Biochemist: Which surface of the target does this antibody Fv cover?

Structural biologist: The target is a bacterial DUF1659 domain-containing protein. The Fv covers a largely hydrophobic helix face and the neighbouring strand and loop. All structures and binding effects here are predicted by computation, not measured.

Biochemist: The target sequence is: MSKINHITIVLSFTKVDANGKQTEFKRRFANINPDASNDQIKTFSKLIERLTGETYNNIELIKSLSI

The starting Fv, numbered sequentially along each chain, is: VH: DVQLVESGGGLVQPGGSRKLSCAASGFSIDDHIMHWVRQAPEKGLEWVAYIIGFVDYKYYADTVKGRFTISRDNPKNTLFLQMTSLRSEDTAMYYCARTGDFNSPPIGGMDVWGAGTTVTVSS VL: DIQLTQSPASLAVSLGQRVTISCRASESVTKGGRSLLQWYQQKPGQPPKLLIYAASNLASGVPARFSGSGSGTDFSLNIHPVEEDDIAMYFCQQFDLGPITFGGGTKLEIK

Computed backbone of the complex, before any changes:
């Protein structure tokens, strides 16, 4: 039976340069509590937005498993 | 009112271990970024670690990474610093501090500090 | 890590004068139009006390004679008029989501 050891949160945002080109950027936060709820992860995303001034358009969870 | 109280300091031999506690009152540590900051005698401030309690995201200074563990007990509203493999350069006053809550200023500023607890690492 | 260099390392001024303390970062601490650069006061035997957060915002209960300014890599703490109670060490600090760093400190004395 697999056990989730930890979660990595990946927050994505887009910047538009002077030419109108969109480039995607990502921030990664490793070793998140595997029991963190989706609401807690969304609250975390909002905290990071306040700290950075960025606006995230996607939240990914990467789960690390022991087999 | 709002208060942080550190405890658990003292004299320890090199290579030893010690666990510091920081009891919070008047606010929930789950709503803040909580920090440990240290100050060696007659020296400046050195940030050690922080924790974002509700997701357990932890970040450490390179000087302590692998030796120190920041943790919390939300029911007891208490922050911890587990120190292992202690070295003489870890001798300092250890403060706990909070950054303002997630929805309110002061953004990025440590607005409440404890009085500190001293750890002395001596042969 | 972002290194913060404070100047001067120490100074002595007369009561009522203006003091300007500089903090220079090794790289920009401005992100998304926001500079998470803080100033703290530390009196002997006491923990640090937050004065200024996010470059220019006065913390609660701090007298209006303290002010902060700057962006990018260059920041200043201003004290005017200087009072006896201002004898202390002053530290700048940046928050970069990763490593948090402090400046080396500035000692303020009254002559």
């Amino acid at each position: 039976m697999s056990k989730i050891n930890h979660i990595t949160i990946v927050l994505s945002f887009t910047k538009v340069d002077a030419n109108g080109k969109q480039t995607e950027f990502k921030r990664r936060f490793a070793n998140i509590n595997p029991d963190a709820s989706n609401d807690q992860i969304k609250t975390f995303s909002k905290l990071i937005e306040r700290l950075t001034g960025e606006t995230y358009n996607n939240i990914e969870l990467i789960k690390s498993l022991s087999i | 009112d709002v208060q942080l109280v550190e405890s658990g300091g003292g004299l320890v031999q090199p290579g030893g271990s010690r666990k510091l506690s920081c009891a919070a009152s008047g606010f929930s540590i789950d709503d803040h970024i909580m920090h440990w900051v240290r100050q060696a005698p007659e020296k400046g401030l050195e940030w050690v670690a922080y924790i974002i309690g509700f997701v357990d995201y932890k970040y450490y200074a390179d000087t302590v990474k692998g030796r120190f563990t920041i943790s919390r007990d939300n029911p007891k509203n208490t922050l911890f610093l587990q120190m292992t493999s202690l070295r003489s350069e870890d001798t300092a006053m250890y403060y706990c501090a909070r950054t303002g809550d997630f929805n309110s200023p002061p953004i990025g500023g440590m607005d409440v500090w404890g009085a500190g607890t001293t750890v002395t690492v001596s042969s | 890590d972002i290194q913060l260099t404070q100047s001067p390392a120490s100074l002595a001024v007369s009561l009522g004068q203006r003091v300007t303390i500089s903090c220079r970062a090794s790289e920009s601490v401005t992100k998304g139009g926001r500079s998470l650069l803080q100033w703290y006061q530390q009196k002997p035997g006491q923990p640090p006390k937050l004065l200024i957060y996010a470059a220019s915002n006065l913390a609660s209960g701090v007298p209006a004679r303290f002010s902060g300014s700057g962006s990018g890599t260059d920041f200043s703490l201003n004290i005017h008029p200087v009072e006896e109670d201002d004898i202390a060490m002053y530290f700048c600090q940046q928050f970069d989501l990763g490593p948090i760093t402090f400046g080396g400190g500035t000692k303020l004395e009254i002559k």

What happens with heavy phenylalanine 102 to tryptophan and light leucine 36 to valine?

Structural biologist: Predicted binding is essentially unchanged, so the start remains the working design. In CDR-H3, tryptophan keeps the contact with target Leu47 and the backbone hydrogen bond to Arg50, adding packing against Thr43 and Arg50. The shorter valine in CDR-L1 almost loses target Leu51, so the effects may cancel.

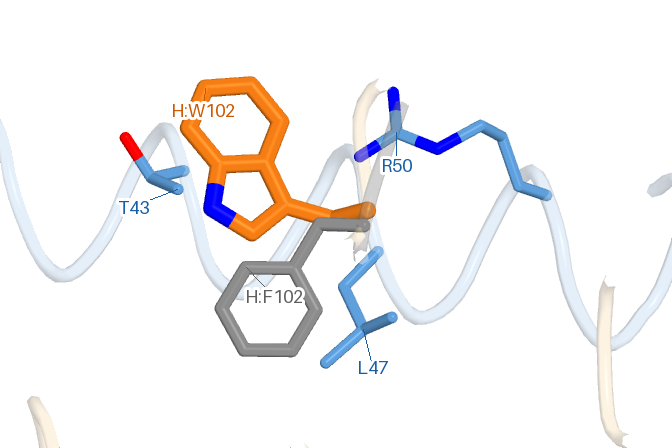
Heavy phenylalanine 102 (old, gray) to tryptophan (new, orange), with target Thr43, Leu47 and Arg50 in blue. The close-ups each come from a single predicted structure, whose polar contacts are dashed; the description keeps to bonds found in a majority of the models.

Biochemist: What about heavy aspartate 56 to tyrosine, heavy tyrosine 57 to phenylalanine and light phenylalanine 95 to tryptophan?

Structural biologist: Expected binding stays level, and none is kept. Heavy Phe57 still meets target Phe29 and Ile32, and light Trp95 still covers target Leu51, suggesting other rings can serve. Heavy Tyr56 only grazes target Asn33, where aspartate rests more closely.

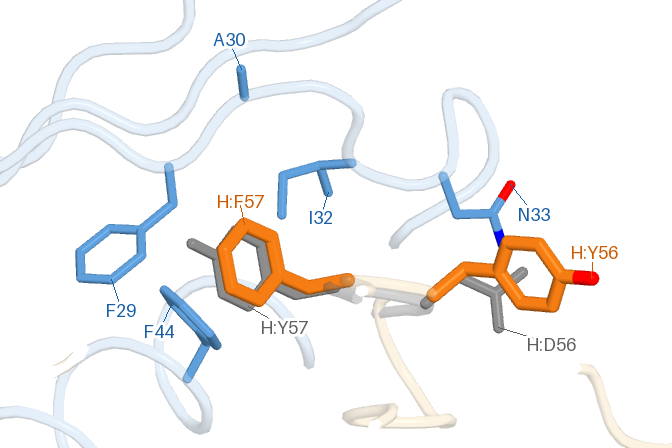
Heavy tyrosine 57 to phenylalanine and aspartate 56 to tyrosine, with target Phe29, Ile32 and Asn33.

Biochemist: And heavy valine 55 to threonine with light leucine 97 to asparagine?

Structural biologist: Predicted binding is sharply reduced, and the pair is dropped. Heavy Val55 sits against target Ile32, Gln40 and Phe44, and light Leu97 against target Arg27, Ile48, Leu51 and Thr52. Polar groups probably suit these greasy patches poorly, but the variant has no reliable placement to inspect.

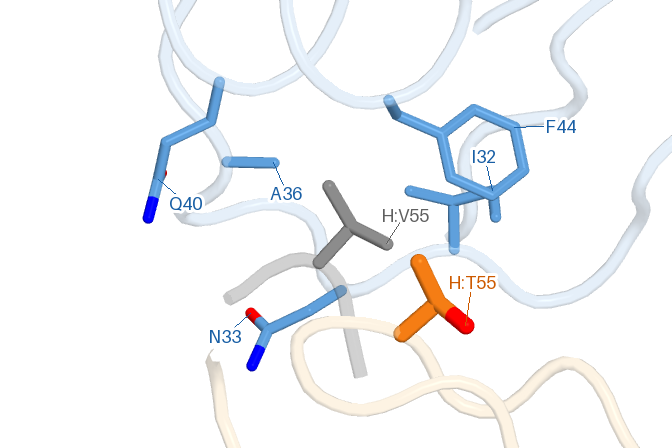
Heavy valine 55 to threonine, with target Ile32, Gln40 and Phe44.

Biochemist: How do heavy phenylalanine 54 to isoleucine and heavy threonine 99 to asparagine fare?

Structural biologist: Predicted binding is improved, and both enter the working design. In CDR-H2, Ile54 keeps target Gln40 and Thr43 but gives up Phe44. Heavy position 99 makes no lasting target contact either way. A smaller side chain may fit better, or Asn99 may influence CDR-H3's shape; the contacts don't settle it.

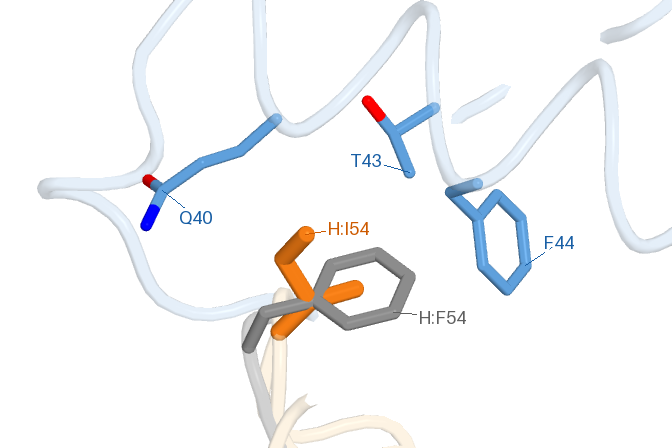
Heavy phenylalanine 54 to isoleucine, with target Gln40, Thr43 and Phe44.

Biochemist: What of heavy isoleucine 54 to histidine, aspartate 101 to glutamine and asparagine 103 to tryptophan?

Structural biologist: They are expected neither to help nor hurt, and are left out. His54 meets target Gln40 and Thr43 just as isoleucine does, and heavy position 101 stays off the interface. Trp103 gains target Thr43 and a backbone hydrogen bond to Arg50, which asparagine merely brushes.

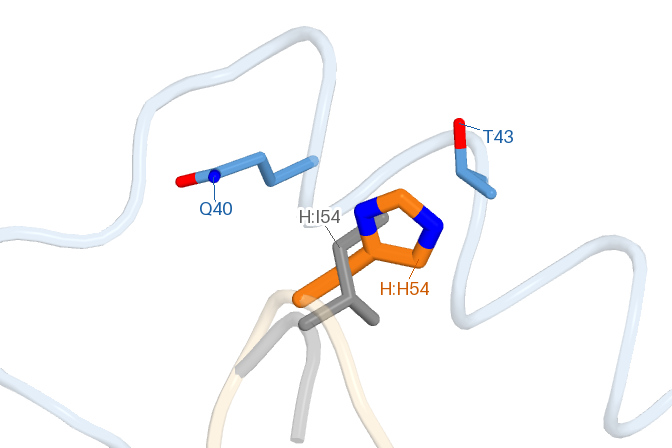
Heavy isoleucine 54 to histidine, with target Gln40 and Thr43.

Biochemist: And heavy asparagine 103 to aspartate with light lysine 31 to arginine?

Structural biologist: Predicted binding hardly moves, so neither stays. Heavy Asp103 forms a salt bridge with target Arg50. Light Lys31 skims target Thr52, whereas arginine brings its positive charge near target Arg27, possibly offsetting the bridge.

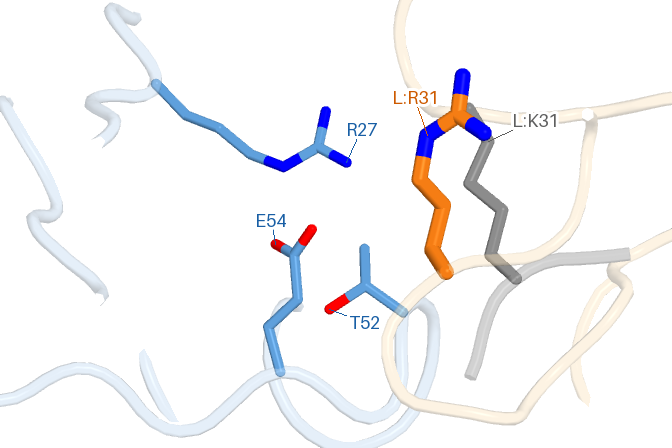
Light lysine 31 to arginine, with target Arg27, Thr52 and Glu54.

Biochemist: What follows from heavy valine 55 to alanine and aspartate 56 to arginine?

Structural biologist: They are expected to hurt badly and are discarded. No dependable complex emerges. Valine nestles among target Ile32, Gln40, Ile41 and Phe44 while its backbone hydrogen-bonds to that of Asn33. Alanine probably underfills this space, though replacing Asp56, which leans on target Asn33, could also matter.

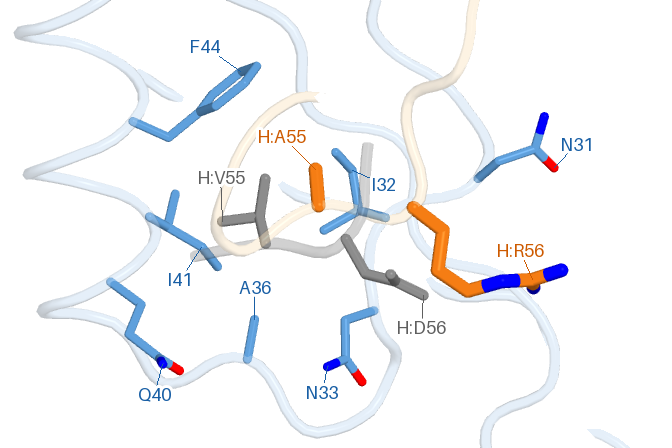
Heavy valine 55 to alanine and aspartate 56 to arginine, with target Ile32, Asn33 and Phe44.

Biochemist: How about heavy isoleucine 52 to tyrosine and proline 105 to phenylalanine?

Structural biologist: Predicted binding is reduced, so the working design stands. Tyr52 touches target Phe44 and Leu47, like isoleucine, and neither residue at heavy position 105 engages the target steadily. The contacts don't explain the loss; crowding or an altered CDR-H3 shape might.

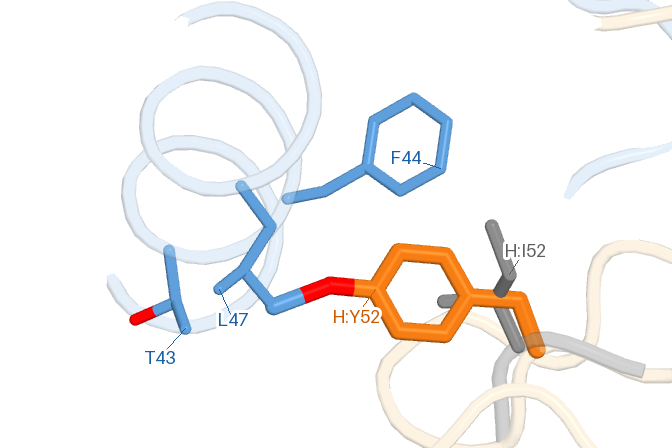
Heavy isoleucine 52 to tyrosine, with target Thr43, Phe44 and Leu47.

Biochemist: And heavy valine 55 to alanine with heavy tyrosine 57 to arginine?

Structural biologist: Expected binding is greatly reduced, and both are rejected. The binder cannot be placed with confidence. Besides trimming valine, this trial replaces the ring lying against target Phe29 and Ile32 with a charged chain, plausibly stripping hydrophobic cover from adjacent spots.

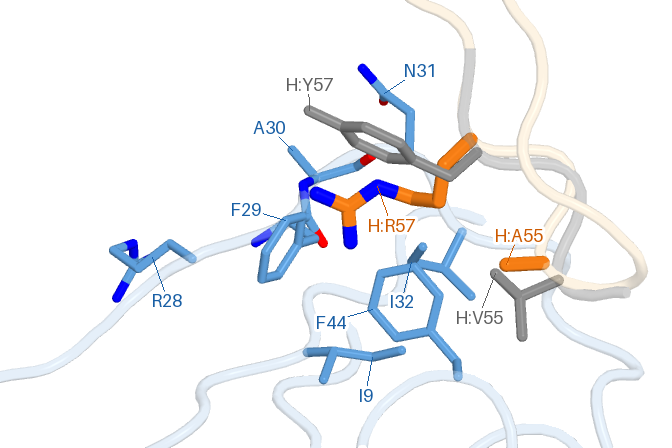
Heavy valine 55 to alanine and tyrosine 57 to arginine, laid onto the earlier pose, with target Phe29, Ile32 and Phe44.

Biochemist: What about heavy glycine 100 to proline, phenylalanine 102 to isoleucine and isoleucine 107 to leucine?

Structural biologist: These are expected to help, and all three join the working design. Ile102 keeps target Leu47 and the backbone bond to Arg50 while adding Thr43. Leu107 adds target Leu47 to Arg50 and Leu51. Pro100, like glycine, makes no steady contact but may stiffen CDR-H3. A closer fit along the helix seems plausible, though no swap can be credited alone.

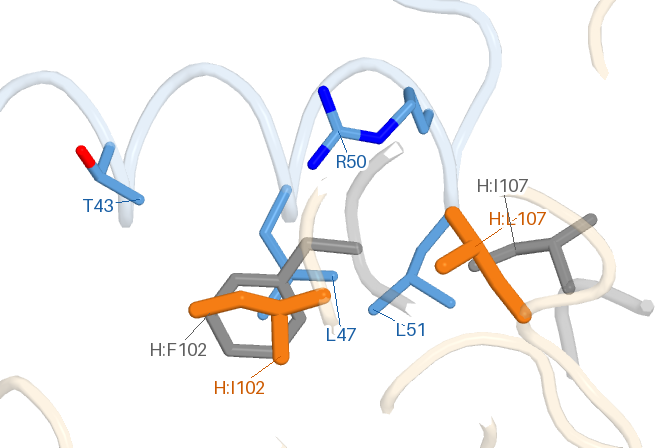
Heavy phenylalanine 102 to isoleucine and isoleucine 107 to leucine, with target Thr43, Leu47, Arg50 and Leu51.

Biochemist: What comes of heavy glycine 108 to asparagine, light serine 35 to asparagine and light isoleucine 100 to valine?

Structural biologist: Predicted binding is about the same, and none is adopted. Unlike glycine, heavy Asn108 hydrogen-bonds to the backbone of target Leu51, but light Leu36 loses that residue, perhaps an even trade. Neither swapped light position holds the target before or after.

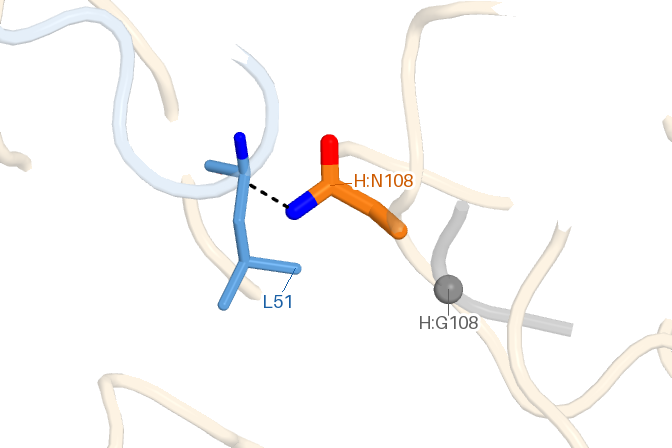
Heavy glycine 108 to asparagine, with target Leu51.

Biochemist: And heavy isoleucine 52 to aspartate, heavy tyrosine 57 to lysine and light leucine 36 to tyrosine?

Structural biologist: A large reduction in predicted binding rules the set out. There is no trustworthy pose, but the original residues together cover target Phe29, Ile32, Phe44, Leu47 and Leu51. Burying charges on that nonpolar surface is probably costly, and light Tyr36 may add crowding.

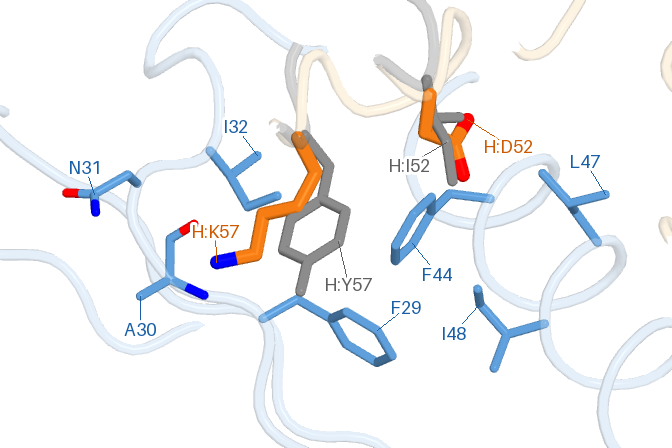
Heavy tyrosine 57 to lysine and isoleucine 52 to aspartate, laid onto the earlier pose, with target Phe29, Phe44 and Leu47.

Biochemist: How do light lysine 31 to arginine and alanine 59 to tyrosine do?

Structural biologist: They leave expected binding much as it is and aren't retained. Arg31 settles against target Thr52, which lysine only grazes, but again approaches the like-charged target Arg27. Light position 59, in CDR-L2, stays out of contact.

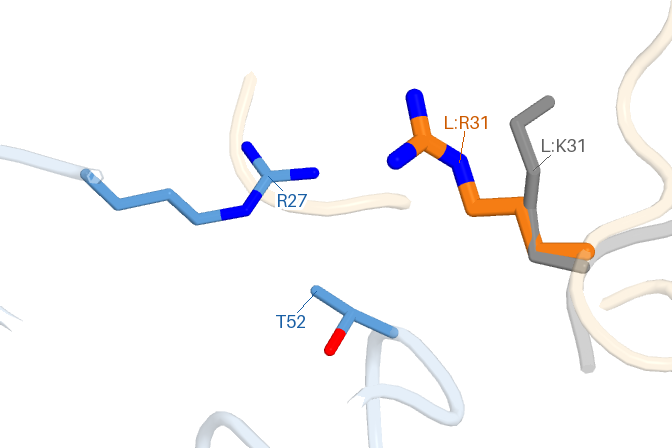
Light lysine 31 to arginine, with target Arg27 and Thr52.

Biochemist: What if heavy asparagine 103 to aspartate accompanies heavy glycine 108 to asparagine?

Structural biologist: Predicted binding is effectively unchanged, so the working design holds. The salt bridge to target Arg50 and the hydrogen bond to Leu51 both appear, while light Arg34 and Leu36 lose their packing on those residues. The polar bonds may barely repay that loss and the cost of shedding water.

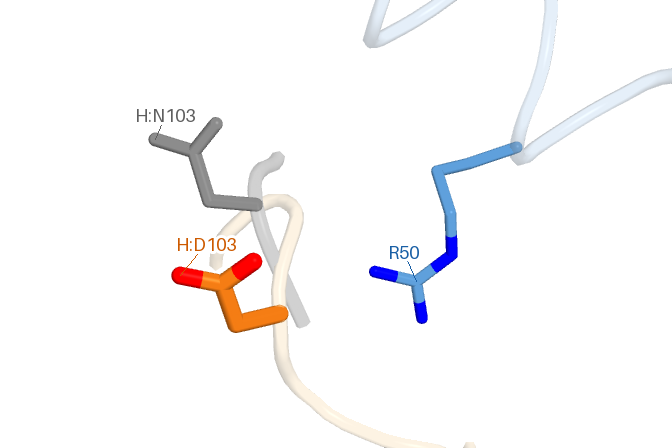
Heavy asparagine 103 to aspartate, with the old binder laid onto the new pose beside target Arg50.

Biochemist: And light lysine 31 to arginine with light serine 35 to asparagine?

Structural biologist: No real change in binding is predicted, and neither is carried forward. Arg31 again rests on target Thr52 near Arg27, and light position 35 still lacks a stable contact. Light Arg34 shifts its packing from target Arg50 to Thr52 and Gly53, while light Leu36 and Phe95 lose target Leu51.

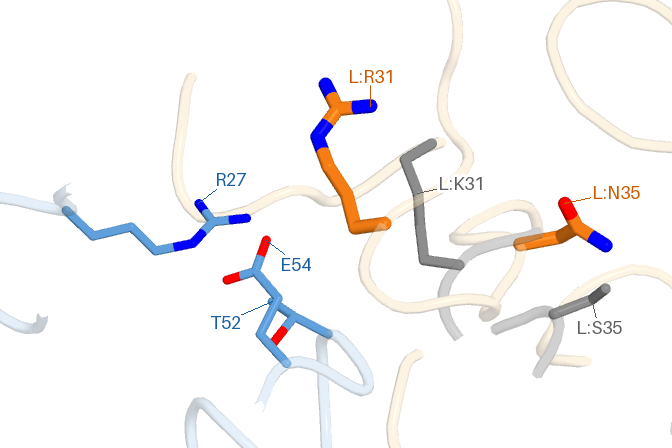
Light lysine 31 to arginine and serine 35 to asparagine, with target Arg27, Thr52 and Glu54.

Biochemist: What about heavy isoleucine 102 to asparagine and asparagine 103 to aspartate?

Structural biologist: Expected binding is roughly unchanged, and both are set aside. Asn102 loses target Thr43 but keeps Leu47 and the backbone bond to Arg50. Asp103 makes its own backbone bond to target Arg50, without a salt bridge. Every residue tried at heavy position 102 preserves its backbone bond, which may explain the tolerance.

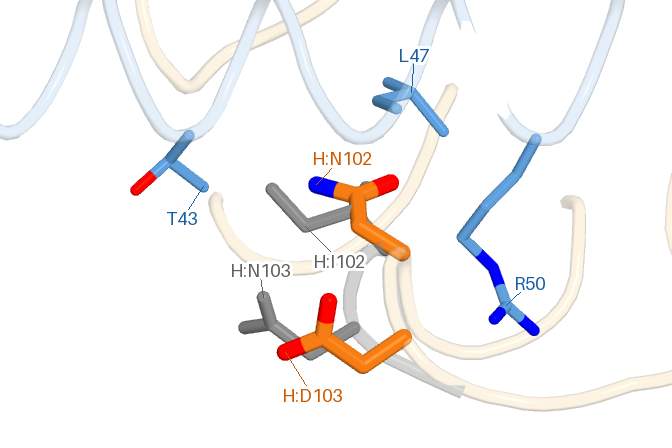
Heavy isoleucine 102 to asparagine and asparagine 103 to aspartate, with target Thr43, Leu47 and Arg50.

Biochemist: Which design is best overall?

Structural biologist: The one carrying heavy Ile54, Asn99, Pro100, Ile102 and Leu107. Its predicted binding is greatly improved over the start, with moderate confidence in the modelled interface.

Its sequence is: VH: DVQLVESGGGLVQPGGSRKLSCAASGFSIDDHIMHWVRQAPEKGLEWVAYIIGIVDYKYYADTVKGRFTISRDNPKNTLFLQMTSLRSEDTAMYYCARNPDINSPPLGGMDVWGAGTTVTVSS VL: DIQLTQSPASLAVSLGQRVTISCRASESVTKGGRSLLQWYQQKPGQPPKLLIYAASNLASGVPARFSGSGSGTDFSLNIHPVEEDDIAMYFCQQFDLGPITFGGGTKLEIK

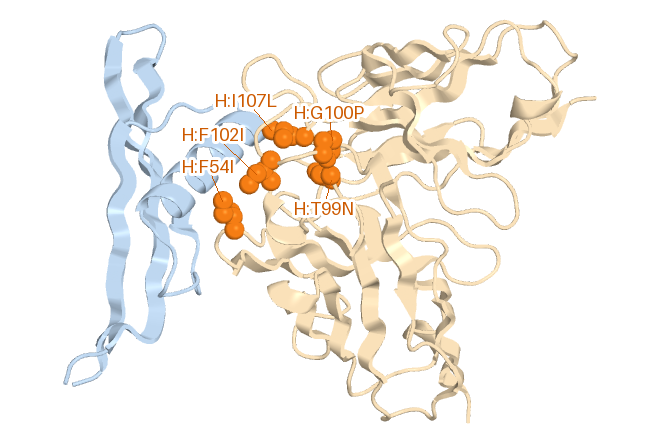
The whole final complex, target pale blue and binder pale orange, with side chains that differ from the start as orange spheres.

Biochemist: So what does this target want from a binder?

Structural biologist: The predictions favor well-fitted hydrophobic cover. In CDR-H2, that means branched aliphatic Ile52 on target Phe44 and Leu47, Val55 between target Ile32 and Phe44, and an aromatic ring at heavy position 57 against target Phe29. Heavy Leu107 and light Leu36 and Phe95 surround target Leu51, while light Leu97 reaches target Phe29 and Ile48. Isoleucine suits heavy positions 54 and 102, though both accept some polar residues.

Extra polar bonds to target Arg50 or Leu51 bring no net predicted gain. The combinations to avoid shrink heavy Val55, make it and light Leu97 polar, or put charge at heavy positions 52 or 57; a bulky ring at heavy position 52 is also suspect.